# Fitting a minibinder to a CopG domain protein

The surface this binder covers runs across a set of strands, a neighbouring loop and a helical edge of the target, a ribbon-helix-helix protein CopG domain-containing protein. The minibinder, 64 residues long, meets it with two helices.

Target sequence: MKKIIDNRRYDTDTAKEIGCDGYSNRSDFGFWQETLYQKRTGEFFLHGEGGPSSKYAKTVGQNEWTGGEKIIPLSFENARDWAEKHLEADEYEAVFGPVEEDDSKRLISLSLSNMAVETLKRLAAESGKSQSEIVTEMILK

Starting binder sequence: SRLSPEELEEFERKFEALIEGFERDFEEDAREYERTGDEKAFLRFARVNEKQRRRMYEERERRQ

Predicted structure:
Amino acid sequence: MKKIIDNRRYDTDTAKEIGCDGYSNRSDFGFWQETLYQKRTGEFFLHGEGGPSSKYAKTVGQNEWTGGEKIIPLSFENARDWAEKHLEADEYEAVFGPVEEDDSKRLISLSLSNMAVETLKRLAAESGKSQSEIVTEMILK
Amino acid sequence: SRLSPEELEEFERKFEALIEGFERDFEEDAREYERTGDEKAFLRFARVNEKQRRRMYEERERRQ
Repeated sequence: MKKIIDNRRYDTDTAKEIGCDGYSNRSDFGFWQETLYQKRTGEFFLHGEGGPSSKYAKTVGQNEWTGGEKIIPLSFENARDWAEKHLEADEYEAVFGPVEEDDSKRLISLSLSNMAVETLKRLAAESGKSQSEIVTEMILK
Repeated sequence: SRLSPEELEEFERKFEALIEGFERDFEEDAREYERTGDEKAFLRFARVNEKQRRRMYEERERRQ
């Protein structure tokens, strides 16, 4: 399925499939299926479909409904919330990273300009703080 | 907690009806794939179907 929404392209054939969930089967009017995708740009969207009593239902006349299909663009937060609700833990962590259970620190690697590195060294020396503390404070400001 | 005999019988009827529905849906999706050649749509439906069937068998296991 391919759609243009707010001048952005969404295509289930080229996007990475993250995971899926569903309810019941097609004999149930409340049937639905949803699949989370990520574009090469990192943006998220759902592909959803369902029966005439689902959130994907479409009117075909007065007081008449049919099943439907939709692409729904998602913000990062809404994609993460959907994945938390609908995906298994390893599927979730493959995209959003391991869950932090406390306020412990995590190791990451960054490539910074030489000027940025030298500035960070100077700030650490002047303050008596670690380089990690300096970066943490600058980001959380 | 454990189900009564009447509750267990009702569970088994619903279980069988849902499993048959998932099997029917898979067969329809396979026929649609044969007509269209749309493998990605087939795999999308098949993954949801497999996930729901797995949940159903896990739930049944817990009630035995």

Every structure here comes from a model, and every binding effect is computed from those structures rather than measured. Each design in this ranked series is compared with the incumbent, the best binder up to that point.

## D25E

Problem: Binder Asp25, in helix 1, lies against target Arg26, forming a salt bridge and hydrogen bonding to its backbone. What does the longer glutamate do?

Solution: Predicted affinity is far lower, so the incumbent stays. Glu25 keeps the salt bridge and touches target Asn25, but the backbone bond goes, as does binder Arg47's salt bridge to target Glu17. Length may matter here even when charge is unchanged.

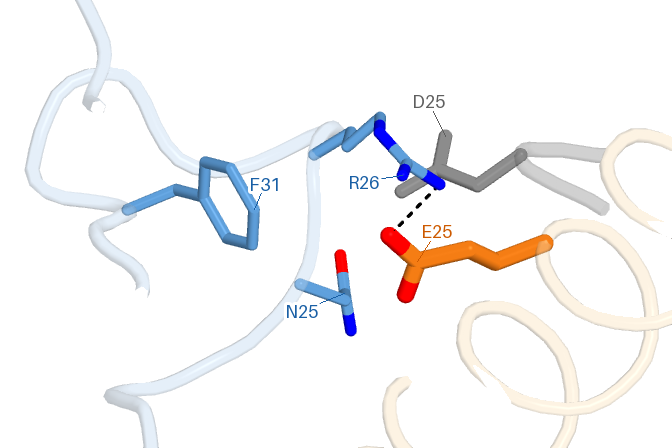
D25E, with the old side chain gray, the new one orange, and target Asn25, Arg26 and Phe31 blue. Throughout, dashed lines are the polar contacts of just the one model drawn; the text counts only contacts that most of the models share.

## Q52R

Problem: Binder Gln52, in helix 2, rests on target Gly22. How does arginine compare?

Solution: The design is predicted to bind more weakly and is set aside. Arg52 also reaches target Tyr23 and Ser24, hydrogen bonding to the latter's backbone. These added contacts do not explain the decline, though confining a charge here may be costly.

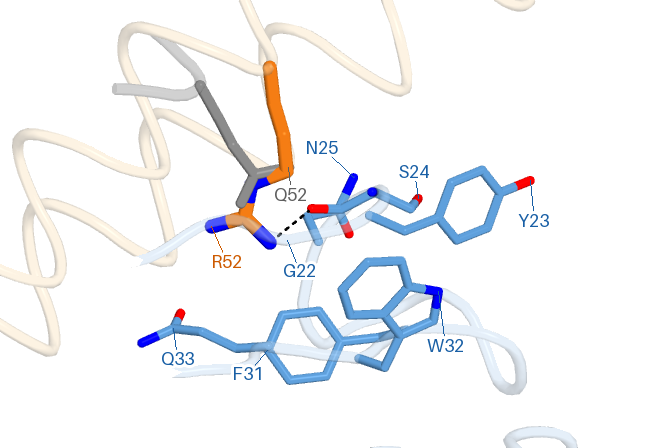
Q52R beside target Gly22, Tyr23 and Ser24.

## F45N

Problem: Binder Phe45, in helix 2, leans on target Glu49. What follows from replacing it with asparagine?

Solution: This design is predicted to bind better and becomes the incumbent. Asn45 hydrogen bonds to target Gln33, and binder Lys51 gains a salt bridge to target Asp21. A small amide probably suits this polar patch better than an aromatic ring.

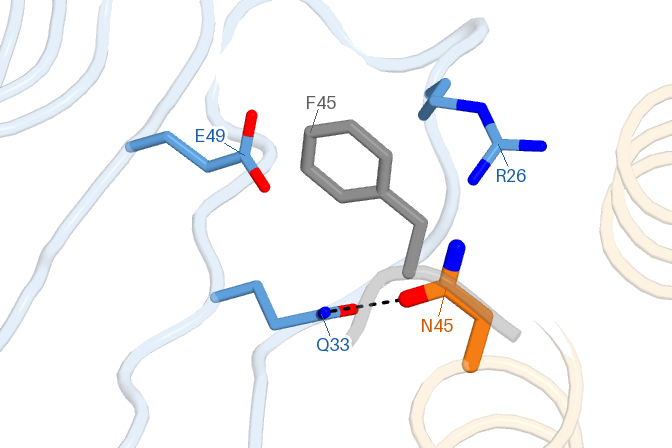
F45N with target Arg26, Gln33 and Glu49.

## Q52F

Problem: Binder Gln52 now touches target Tyr23 and hydrogen bonds to the backbone of target Gly22. How does phenylalanine fare?

Solution: Predicted affinity is about the same, and Gln52 stays. The ring lies against target Tyr23 and Ser24, while binder Arg55 takes up the bond to Gly22. New packing may offset the losses, which include binder Lys51's salt bridge.

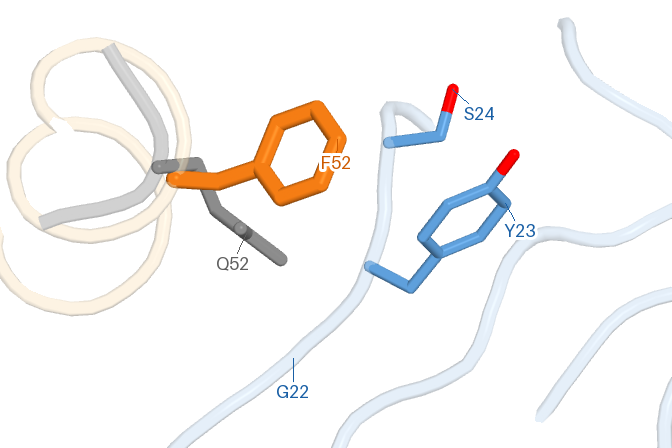
Q52F against target Gly22, Tyr23 and Ser24.

## L18F

Problem: Binder Leu18, in helix 1, only grazes target Ser24 and Asn25. Does a larger side chain make a difference?

Solution: By the model, the design is about as likely to bind, so Leu18 remains. Phe18 has a backbone hydrogen bond with target Asn25, while binder Asp25 loses its packing there. The ring itself seems to add little.

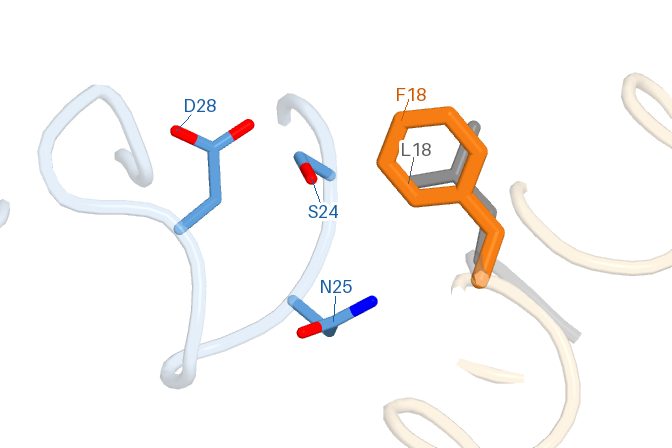
L18F near target Ser24, Asn25 and Asp28.

## F22L+D29Y

Problem: In binder helix 1, Phe22 covers target Ser24 and Asn25, and Asp29 forms a salt bridge with target Arg26. What happens with leucine and tyrosine in their respective places?

Solution: The pair is expected to enhance affinity and is carried forward. Leu22 touches target Asn25, and Tyr29 both lies against and hydrogen bonds to target Arg26. Binder Asp25 and Glu28 lose their salt bridges to that arginine, while binder Arg47 gains one to target Glu91. Packing along the arginine may repay the lost charge pairing, but neither replacement can be credited alone.

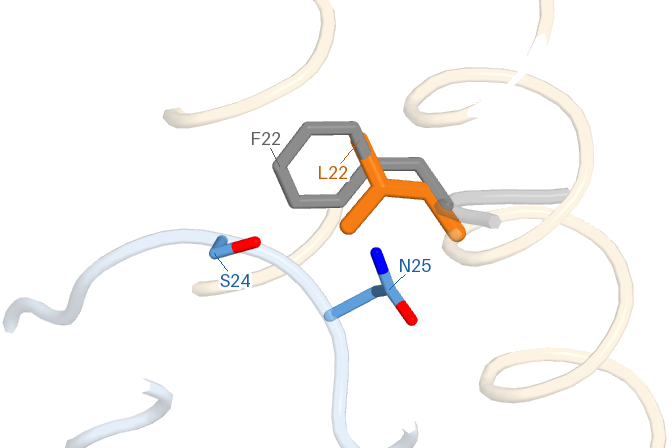
F22L beside target Ser24 and Asn25.

## L18S+D25E

Problem: Binder Leu18 now sits against target Ser24 and Asn25. Binder Asp25 touches target Asn25 and Arg26 and hydrogen bonds to the latter's backbone. What do serine at 18 and glutamate at 25 bring?

Solution: The design is predicted to bind far worse and is dropped. Ser18 hardly reaches target Asn25, whereas Glu25 keeps the aspartate's contacts and adds a salt bridge to target Arg26. Lost packing may contribute, although glutamate alone is strongly unfavorable in the starting binder.

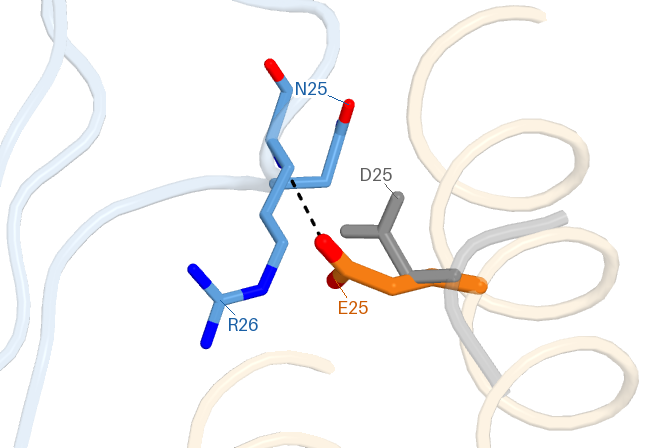
D25E with target Asn25 and Arg26.

## D25T

Problem: Binder Asp25 holds the target loop at Asn25 and Arg26. What is the effect of the neutral, branched threonine?

Solution: This design is far less likely to bind, by the model, and Asp25 stays. The binder cannot be placed reliably on the target, so there are no contacts to explain the result.

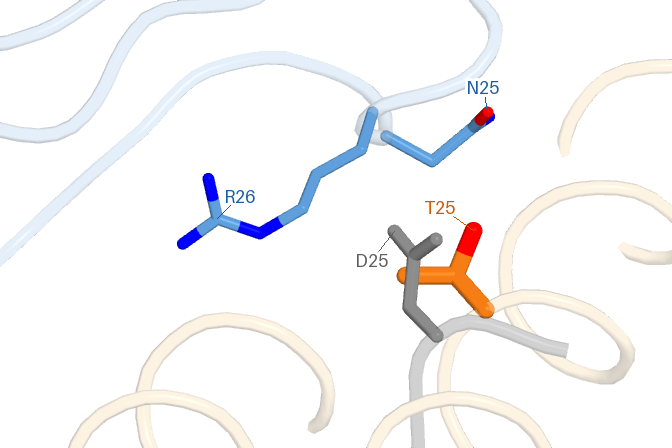
D25T and target Asn25 and Arg26.

## N45Y

Problem: Binder Asn45 hydrogen bonds to target Gln33. How does tyrosine, also capable of hydrogen bonding, compare?

Solution: The replacement is expected to reduce affinity sharply and is not kept. Tyr45 only brushes target Gln33, and binder Tyr29 loses its hydrogen bond to target Arg26. As with phenylalanine, a bulky ring seems poorly suited to this spot.

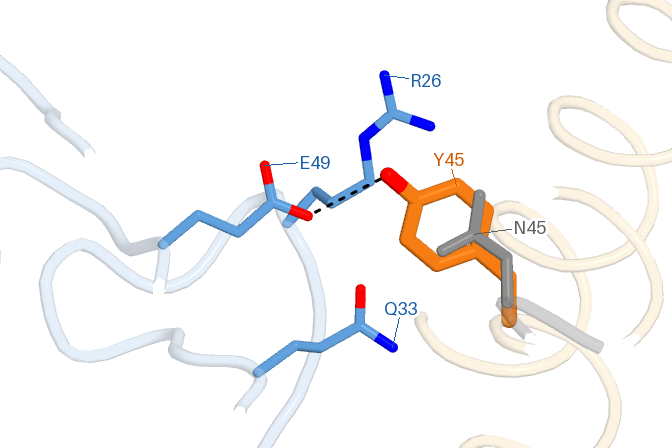
N45Y among target Arg26, Gln33 and Glu49.

## L22H

Problem: Binder Leu22 rests on target Asn25. What does histidine's polar ring change?

Solution: Predicted affinity is lower, leaving the incumbent in place. His22 touches target Ser24 as well as Asn25, but binder Leu18 loses contact with that serine. The ring may disturb its neighbour's fit on the loop.

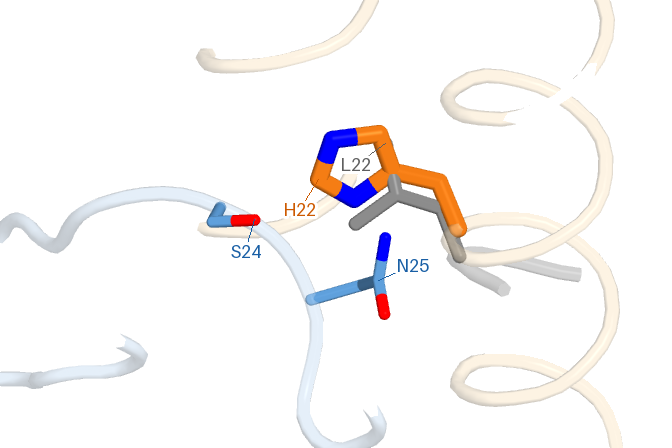
L22H next to target Ser24 and Asn25.

## Q52V

Problem: Binder Gln52 still touches target Tyr23 and hydrogen bonds to the backbone of target Gly22. How does the compact, nonpolar valine fare?

Solution: The design is predicted to bind more tightly and takes over as incumbent. Val52 nestles against target Tyr23 and Ser24. Target Gly22 now meets binder Val48 and hydrogen bonds through its backbone to binder Arg55. Since phenylalanine makes similar contacts without a gain, valine's smaller size may let the helix settle better.

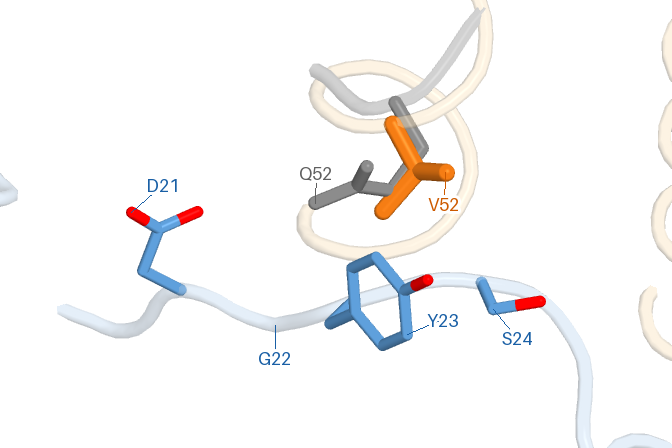
Q52V along target Asp21, Gly22, Tyr23 and Ser24.

## Y29L+R44F

Problem: Binder Tyr29 lies along target Arg26 and hydrogen bonds to it. Binder Arg44, in helix 2, touches target Cys20 and Thr35 and forms a salt bridge with target Glu17. What if they become leucine and phenylalanine?

Solution: Much weaker binding is predicted, and neither replacement is kept. Leu29 has no lasting contact with the target, and Phe44 retains only target Thr35. Removing the polar interactions is the likely cost, though each replacement's share is unknown.

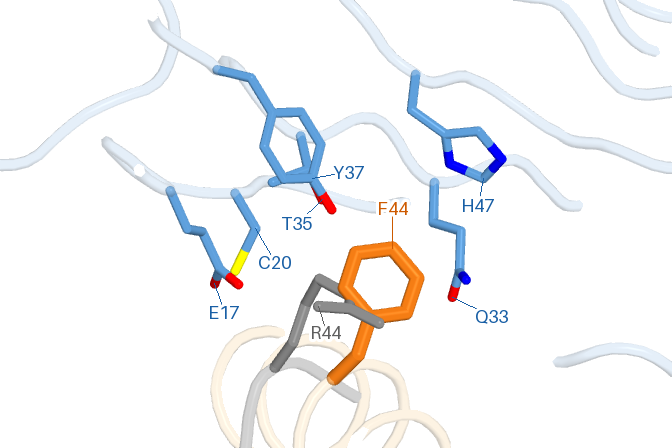
R44F with target Glu17, Cys20 and Thr35.

## G21Q+D25G

Problem: Binder Gly21, in helix 1, scarcely meets target Asn25, while binder Asp25 contacts both Asn25 and Arg26 of the target. What comes of glutamine at 21 and glycine at 25?

Solution: Predicted affinity is far lower, so the incumbent holds. Gln21 engages target Ser24, Asn25 and Asp28, but Gly25 makes almost no contact, and binder Leu18, Leu22 and Tyr29 all lose interactions with the loop. Losing the aspartate plausibly dominates, although this pair does not isolate it.

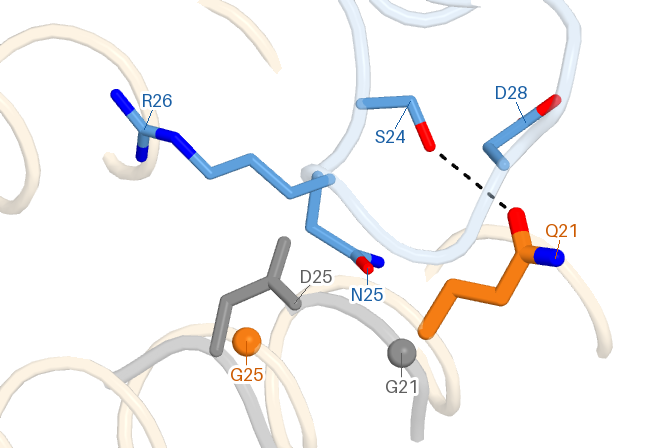
G21Q+D25G beside target Ser24, Asn25, Arg26 and Asp28.

## V48N

Problem: Binder Val48, in helix 2, sits over target Cys20, Asp21, Gly22 and Gln33. What does a polar side chain of similar size do?

Solution: By the model, the design is less likely to bind, and Val48 stays. Asn48 hydrogen bonds to target Gln33 and the backbone of target Asp21, but no longer touches Gly22. The new bonds may not repay the cost of stripping water from the amide.

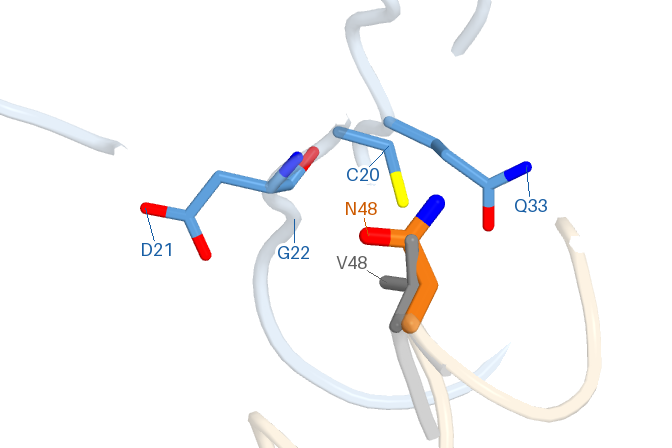
V48N over target Cys20, Asp21, Gly22 and Gln33.

## K51L+R55K

Problem: In helix 2, binder Lys51 hydrogen bonds to the backbones of target Cys20 and His86. Binder Arg55 pairs with target Asp21 and bonds to the backbone of target Gly22. How do leucine at 51 and lysine at 55 compare?

Solution: The design is predicted to bind about as well, and the incumbent remains. Leu51 lies against target Cys20 and Asp21, and Lys55 preserves the salt bridge. Added packing may balance the loss of the backbone bonds and of binder Arg44's pairing with target Glu17.

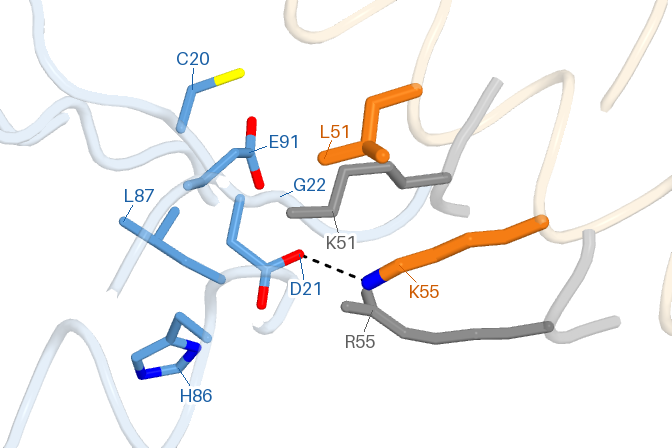
K51L+R55K near target Cys20, Asp21, Gly22 and His86.

## D25E

Problem: Binder Asp25 still touches target Asn25 and Arg26 and bonds to the latter's backbone. With binder Val52 now present, how does glutamate fare on its own?

Solution: It is expected to reduce affinity greatly, so Asp25 is retained. Glu25 keeps those contacts and adds a salt bridge to target Arg26, while binder Leu18 loses touch with target Asn25. The contacts hardly explain so large a drop, but the extra length may strain the fit against the loop.

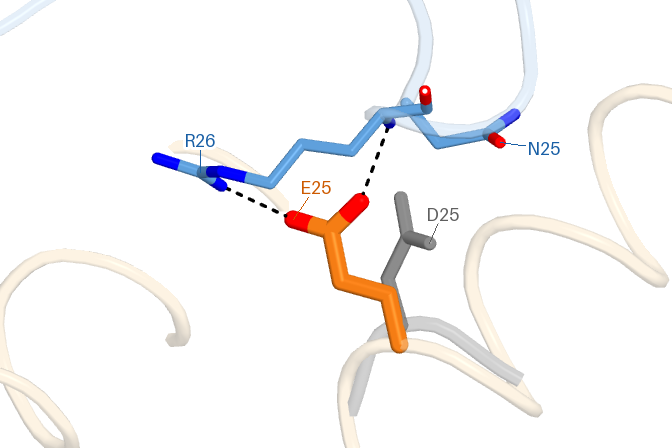
D25E against target Asn25 and Arg26.

## The overall best design

The best design carries F22L+D29Y+F45N+Q52V. It is predicted to bind far better than the starting binder, and its interface is modelled with confidence.

Its sequence: SRLSPEELEEFERKFEALIEGLERDFEEYAREYERTGDEKAFLRNARVNEKVRRRMYEERERRQ

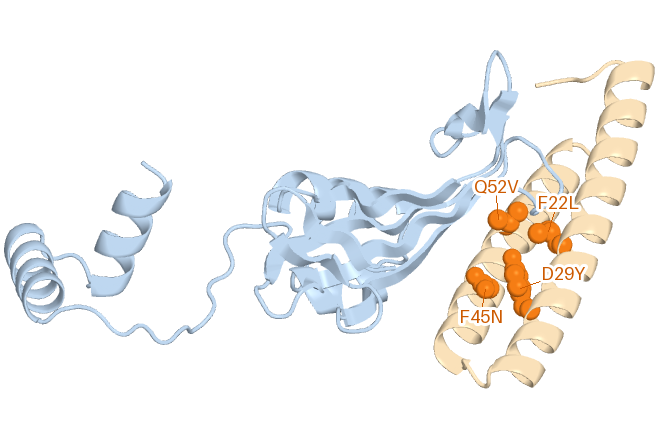
The whole complex, with the target pale blue, the binder pale orange and the side chains of F22L+D29Y+F45N+Q52V as orange spheres.

## What this target wants from a binder

At the target loop, the predictions most clearly favor aspartate at binder position 25, hydrogen bonded to the backbone of target Arg26. Binder Leu22 and Tyr29 are favored as a pair around it, and position 18 accepts leucine or phenylalanine.

Over the strands, they favor compact nonpolar side chains at binder positions 48 and 52, and a small amide at 45 facing target Gln33. Binder Arg44, Arg54 and Arg55 meet target Glu17, Glu88 and Asp21 respectively, although Arg54 is untested and Arg44 is changed only in a pair. Binder positions 51 and 55 tolerate leucine and lysine together.

The predictions argue against glutamate or threonine at binder position 25, aromatic rings at 45, histidine at 22, asparagine at 48 and arginine at 52. Overall, they favor side chains whose size and polarity suit the local surface over those that merely add a hydrogen bond or salt bridge.